# A nanobody interface with a Lacticaseibacillus RelE/ParE family toxin

The target is a RelE/ParE family toxin from a type II toxin-antitoxin system of Lacticaseibacillus, although the sequence may represent only one domain. The site combines its N-terminal strand with neighboring helical surfaces. All structures and binding outcomes described here are computer predictions rather than measurements.

Target sequence: MEIRFSSRKLARQLLDQSMRVRAFGWVRARRLAMRLDELTAAETLHEISRYPPVRLHILIGDRAGLCAVDVTANWRLVFAGANDYGVRTTDDAVTTKVLLIAVEDYH

Starting nanobody (VHH): QVKLEESGGGSVQAGGSLRLSCAASGHDVVILLMGWFRQVPGKEREGVARIAHLSGRTWYADSVRDRFTISQDNAKNTVYLQMNSLKLEDTAIYYCTLKYVYLDDSPEPPLVWGQGTQVTVSS

Structure prediction before any mutation:
Amino acid sequence: MEIRFSSRKLARQLLDQSMRVRAFGWVRARRLAMRLDELTAAETLHEISRYPPVRLHILIGDRAGLCAVDVTANWRLVFAGANDYGVRTTDDAVTTKVLLIAVEDYH
Amino acid sequence: QVKLEESGGGSVQAGGSLRLSCAASGHDVVILLMGWFRQVPGKEREGVARIAHLSGRTWYADSVRDRFTISQDNAKNTVYLQMNSLKLEDTAIYYCTLKYVYLDDSPEPPLVWGQGTQVTVSS
Repeated sequence: MEIRFSSRKLARQLLDQSMRVRAFGWVRARRLAMRLDELTAAETLHEISRYPPVRLHILIGDRAGLCAVDVTANWRLVFAGANDYGVRTTDDAVTTKVLLIAVEDYH
Repeated sequence: QVKLEESGGGSVQAGGSLRLSCAASGHDVVILLMGWFRQVPGKEREGVARIAHLSGRTWYADSVRDRFTISQDNAKNTVYLQMNSLKLEDTAIYYCTLKYVYLDDSPEPPLVWGQGTQVTVSS
């Protein structure tokens, strides 16, 4: 899929190995590299696993319309999906574009 | 702009080997995915192999699995396709492809295609 970043800081943290390790630690940095490569290599979001360890899911409440994948048990990568026309969607079969928003700790 | 330089194509007898190279050049870019497509005239392009730059994970078409090997030299932004045990059906135009991003919050980069290199397998 096409990958974009919500900020330059996030892009550097996710794309540069030493910055990734500094920001998130060794284990999370390794998992983030795997998640990024999986998102990049997939044609649509439908190809991303809904099972552990990836566990693609849609967020609810205040974050409705956003998606997440697991990094570790307590950490996730949050993003928005869009179709070929750049229209925001949660239909993973037509999601071809990803805007990466945050790496965050959650319960 | 990122540019692709392809090399290593040509003619070979069936059972022979060729090594394709593709070098990416450009400033302030991070490569995410490199790969190879091929096209027989009158048919649709098919994916051959691809490599994810962050993890080194590879993918192969079933028709080339165990015969072709994709590898990368991240220091040179170069990908290689080692093609062994070549068959007549491997005759095609091979295109290098690249997906990348800018670090400066630029809009999404276009998928870049090489000019293509002919591979011809004869008996």

Numbering runs sequentially along each chain and follows no antibody scheme. Mutations always refer to the binder.

In the starting design, which is the first running best, CDR1 lies against target L15 and T40, and CDR2 follows the target helix from A33 to A41. CDR3 reaches target L15, T40 and the N-terminus.

## Contacts around target L15, T40 and A41

The effect of R50H+G56W+L103A on predicted binding is detrimental. In the starting design, R50 hydrogen-bonds to the backbone of target A41, G56 grazes target D37, and L103 rests on target L15. The variant shortens two contacting side chains and adds bulk near the helix. It yields no reliable pose, and the three effects cannot be separated.

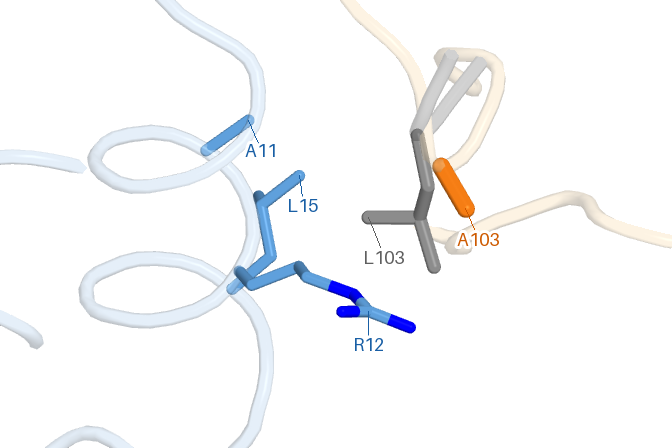
L103A near target A11, R12 and L15, with the old side chain in gray, the new one in orange and target residues in blue. These views use one predicted model apiece and draw its polar contacts as dashes; the description keeps to bonds found in a majority of the models.

Should L32D be adopted, the target is expected to be held much more weakly. L32 packs against target T40, whereas the aspartate variant has no dependable placement. A plausible reason is that a carboxylate is costly to bury where leucine supplies nonpolar surface.

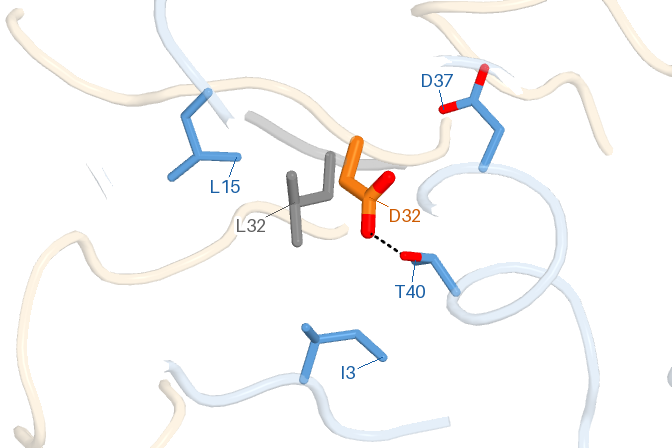
L32D with target I3, L15, D37 and T40.

Modelled binding after L32I+R57S+K99G deteriorates sharply. L32 and K99 both lie against target T40, K99 also hydrogen-bonds to the backbone of target M1, and R57 only brushes target E38. No convincing complex emerges. Reshaping one partner of T40 while removing another may be responsible, although neither change is isolated.

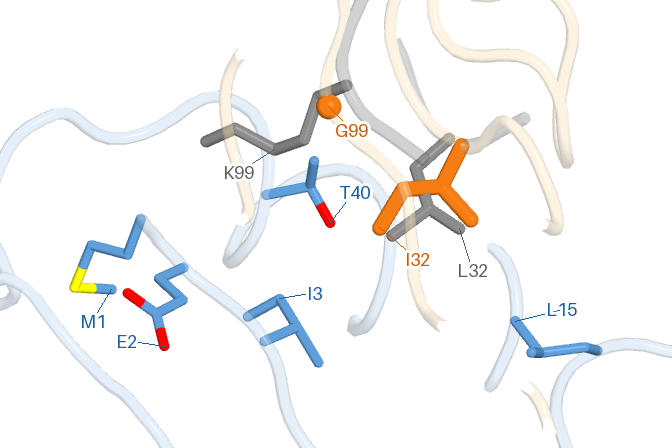
L32I and K99G with target M1, E2, I3, L15 and T40.

## The edge of CDR2 and the CDR3 loop

The computed effect of R57S+L111D is favorable, and this variant becomes the running best. S57 gives up the marginal contact with target E38, and position 111 has no persistent contact before or after.

The main differences lie elsewhere. Binder L103 now meets target R12, D104 meets target R8, and D105 forms a backbone hydrogen bond to target R4. Meanwhile, binder R50 and K99 lose their hydrogen bonds and S55 its packing on target D37. An indirect adjustment of CDR3 may underlie the gain, but neither mutation can be credited alone.

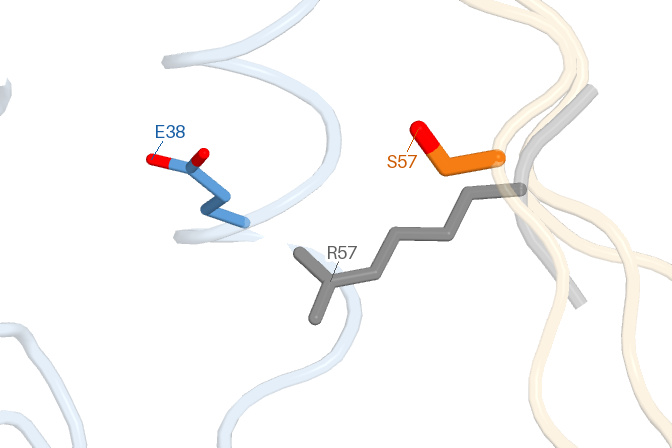
R57S beside target E38.

With V30A+D104R+D105S, the target is predicted to be held far more weakly. No trustworthy pose remains to replace the contacts of V30 with target L15, D104 with target R8, and D105 with target R4, F5 and S7. Removing two acidic groups and adding arginine beside a basic surface may be unfavorable, as may trimming V30.

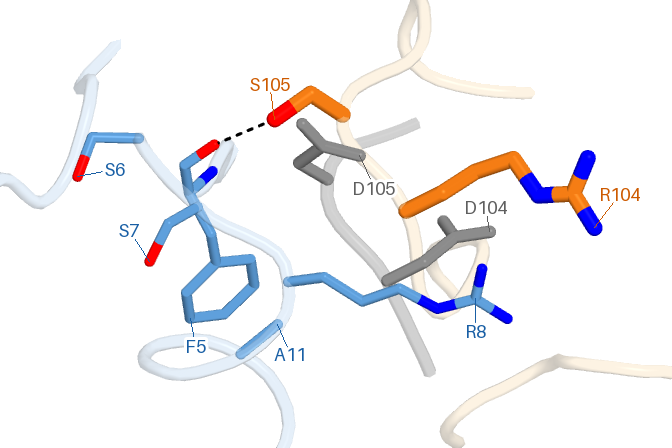
D104R and D105S with target F5, S6, S7, R8 and A11.

Predicted binding after P107L falls steeply. Proline rests on target R4, but leucine finds no lasting partner. Binder L103 loses target R12, D105 loses target R4 and F5, and E108 approaches the like-charged target E2. In this background, proline may hold the loop in a shape that limits that repulsion.

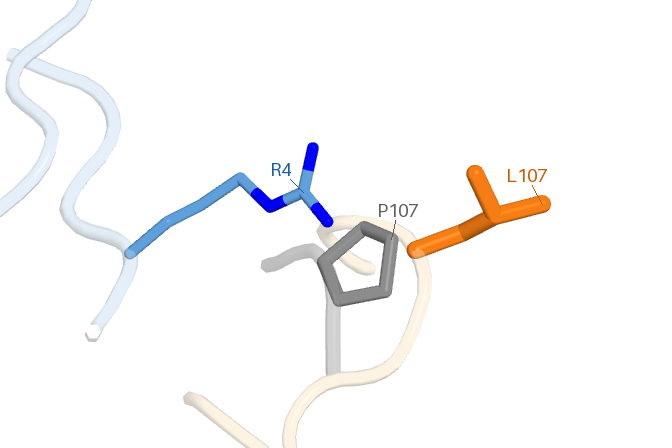
P107L beside target R4.

The modelled effect of R50Q+V101E+L103R is strongly detrimental. R50 only skims target A41 at this stage, while V101 and L103 cover target L15, with L103 also touching target R12. The variant cannot be placed with confidence. Two charges on a hydrophobic patch, one beside a target arginine, are a likely liability.

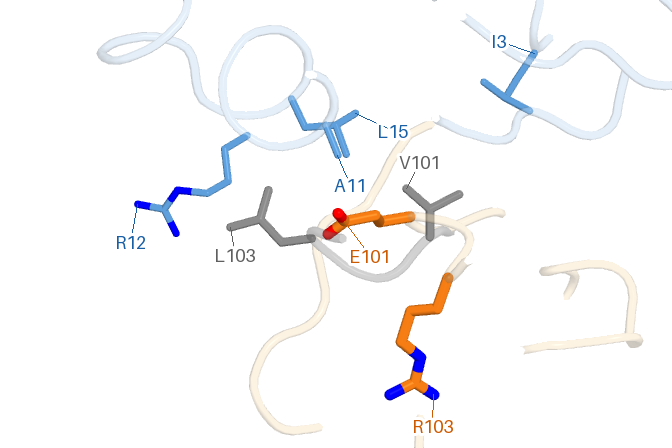
V101E and L103R with target I3, A11, R12 and L15.

Should Y102D be adopted, a much weaker hold is expected. Tyrosine makes only glancing contact with target L15, and aspartate makes no steady contact. Nevertheless, binder L103, D104 and D105 lose their respective contacts with target R12, R8 and R4, and E108 again nears target E2. The ring may therefore support the conformation of CDR3.

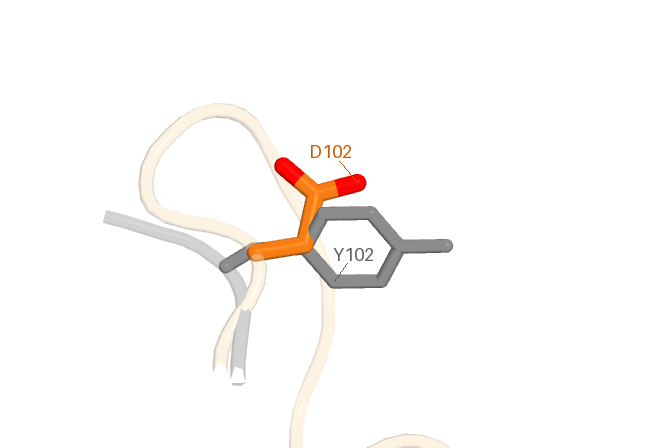
Y102D, with no target residue close enough to be drawn.

## The target D37 helix and the N-terminal strand

Computed binding after R50H+S55L deteriorates greatly. H50 packs against target A41, and L55 covers target A33, M34 and D37. However, of the two hydrogen bonds from S55 to D37, leucine can keep only the backbone one.

The pose shifts, bringing binder L33 onto target T40 and E108 into a salt bridge with target R4, while K99, D104 and D105 lose contacts. The added packing seems not to compensate for the missing hydroxyl and the displacement, although R50H may contribute.

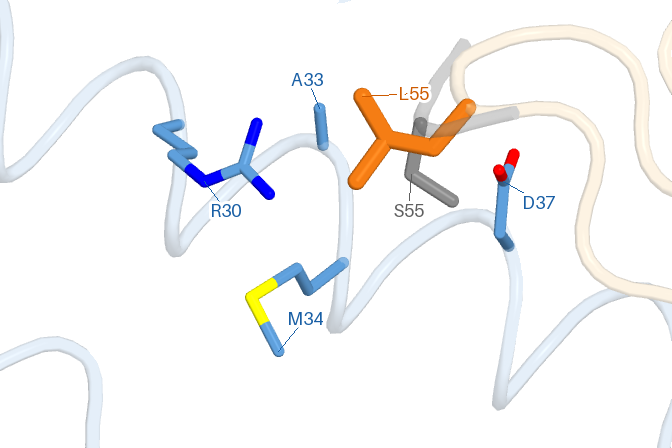
S55L with target R30, A33, M34 and D37.

The effect of H53T on predicted binding is favorable, and it is carried into the running best. Histidine and threonine both lie at the fringe of target D37, so the contacts do not explain the gain.

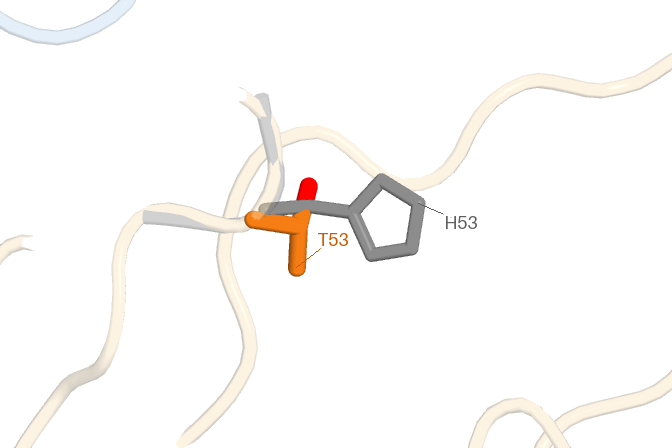
H53T, with no target residue close enough to be drawn.

With A52G+P107L+E108V, the target is expected to be held more tightly, and all three mutations are retained. G52 largely withdraws from target D37, and L107 gives up the proline's contact with target R4. E108 had touched target E2 and hydrogen-bonded to the backbone of target I3, whereas V108 packs against E2 and R4.

Binder R50 regains its hydrogen bond to target A41 and S55 reaches target A33, although D104 leaves target R8 and D105 leaves R4 and S7. Since P107L alone was unfavorable, its effect appears to depend on context. Valine may remove the repulsion with target E2 seen then, but A52G and the inherited H53T could also matter.

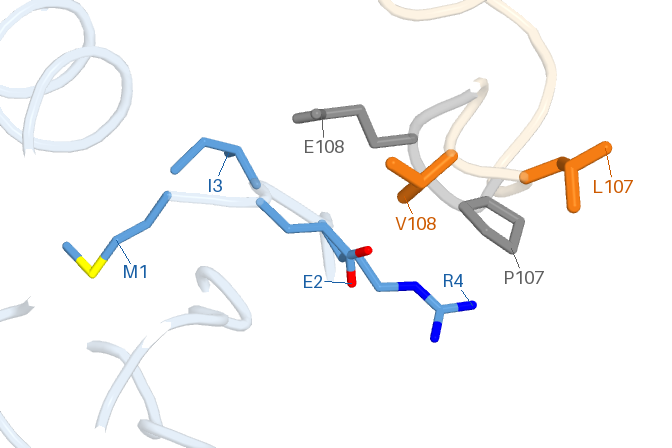
P107L and E108V with target M1, E2, I3 and R4.

## Packing across the three CDRs

Modelled binding after L33Q+P109S declines markedly. Binder L33 spans target T40 and A41, while glutamine keeps only A41, and position 109 remains out of steady contact. Binder S106 and V108 gain target F5 and I3, respectively, but R50 loses its hydrogen bond. A polar amide may suit this patch poorly, or losing proline may loosen CDR3.

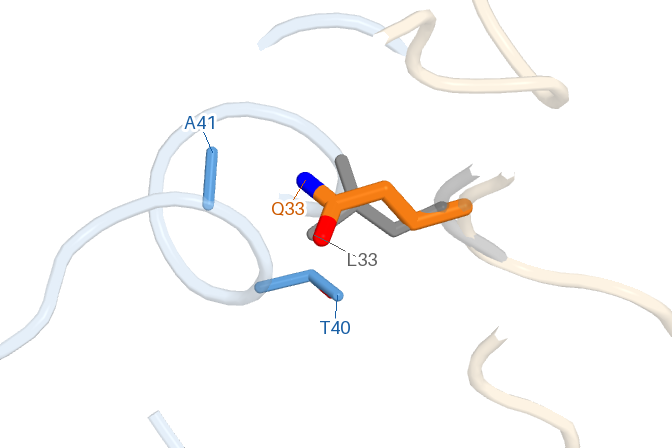
L33Q with target T40 and A41.

The predicted effect of L33F+G52S+D104P is severely detrimental, and no credible pose is found. In the running best, L33 sits on target T40 and A41, G52 lies just beside target D37, and D104 forms a salt bridge with target R12. The larger residues at 33 and 52 may crowd the helix, while proline removes the charge pair and constrains the backbone.

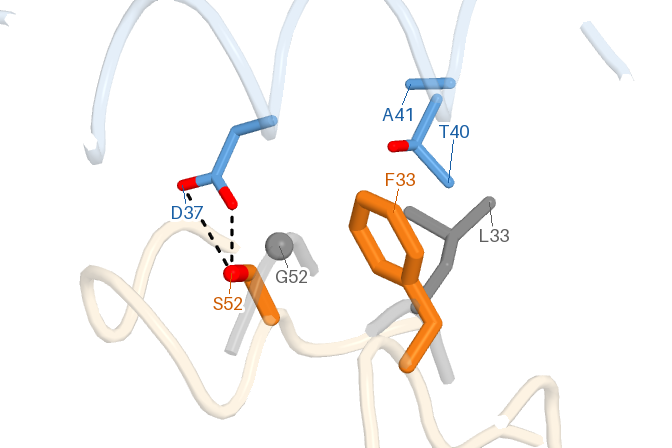
L33F and G52S with target D37, T40 and A41.

Should R50F+W59L+V101W be adopted, the modelled hold becomes far weaker. W101 extends the valine's contact with target L15 to F5 and A11. However, F50 loses both packing and hydrogen bonding to target A41, L59 keeps A41 but not the tryptophan's contacts with target D37 and E38, and binder L32 leaves target T40. The losses along the helix appear to outweigh the new aromatic surface.

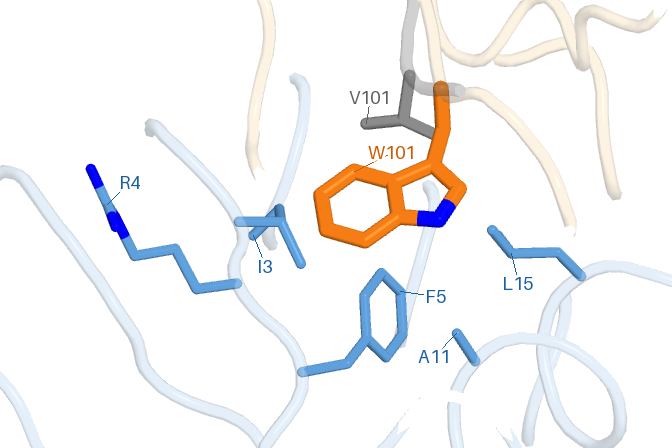
V101W with target I3, R4, F5, A11 and L15.

Computed binding after V30I+L54Y worsens greatly, leaving no reliable complex. V30 touches target L15, while L54 fits against target A33 and L36 and hydrogen-bonds through its backbone to target D37. Both replacements are larger, which suggests that at least one position has little spare room.

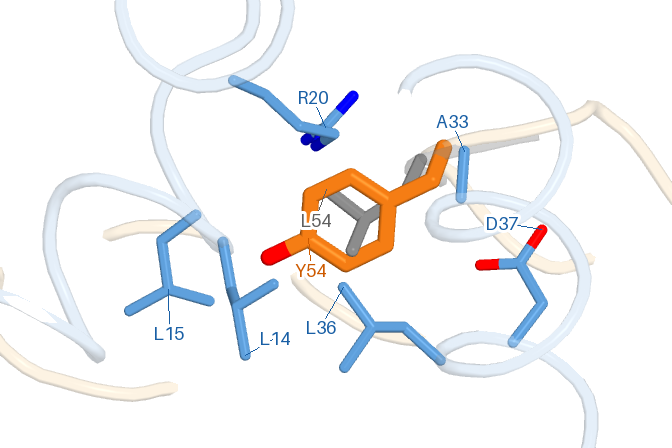
L54Y with target L14, L15, R20, A33, L36 and D37.

The effect of D105G+P110Y on predicted binding is roughly neutral, and the running best is unchanged. D105 no longer has a steady partner, glycine only grazes target F5, A11 and L15, and position 110 makes no lasting contact in either form. Binder L107 gains target E2 as V108 loses E2 and R4, suggesting some tolerance in this part of the loop.

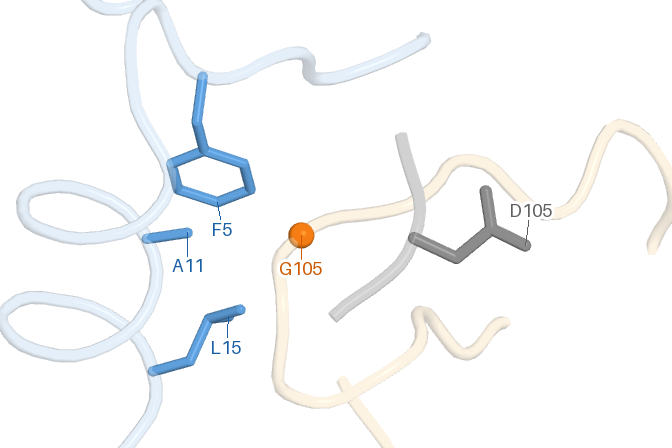
D105G with target F5, A11 and L15, with the old binder superimposed on the new pose.

## The final interface

The best design overall carries A52G+H53T+R57S+P107L+E108V+L111D. Its interface is modelled with confidence, and its predicted binding is far better than that of the starting nanobody.

Final sequence: QVKLEESGGGSVQAGGSLRLSCAASGHDVVILLMGWFRQVPGKEREGVARIGTLSGSTWYADSVRDRFTISQDNAKNTVYLQMNSLKLEDTAIYYCTLKYVYLDDSLVPPDVWGQGTQVTVSS

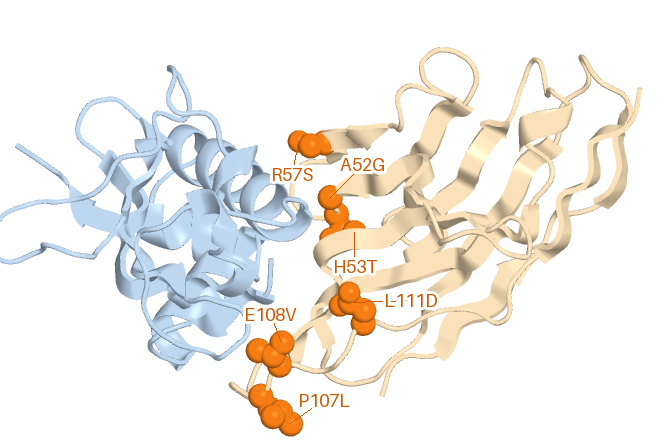
The final complex, with the target in pale blue, the binder in pale orange and side chains that differ from the start as orange spheres.

The predictions favor a binder that preserves two main patches. Target L15 takes the aliphatic side chains of binder V30, V101 and L103. Along the target helix, binder L54 fits against A33 and L36, the small hydroxyl-bearing S55 hydrogen-bonds to D37, and the broad ring of W59 covers D37, E38 and A41. Binder L32, L33 and K99 surround target T40, while R50 donates a hydrogen bond to the backbone of target A41.

At the periphery, the favored design pairs an acidic D104 with target R12 and places an uncharged V108 against target E2 and R4. It also keeps binder Y102 and adopts T53, despite their minimal contact.

The predictions argue most directly against aspartate at binder positions 32 and 102, and against losing P107 while E108 remains. With less certainty, because the mutations come in groups, they discourage charge over target L15, added bulk at binder positions 33 and 54, and replacement of R50 or S55.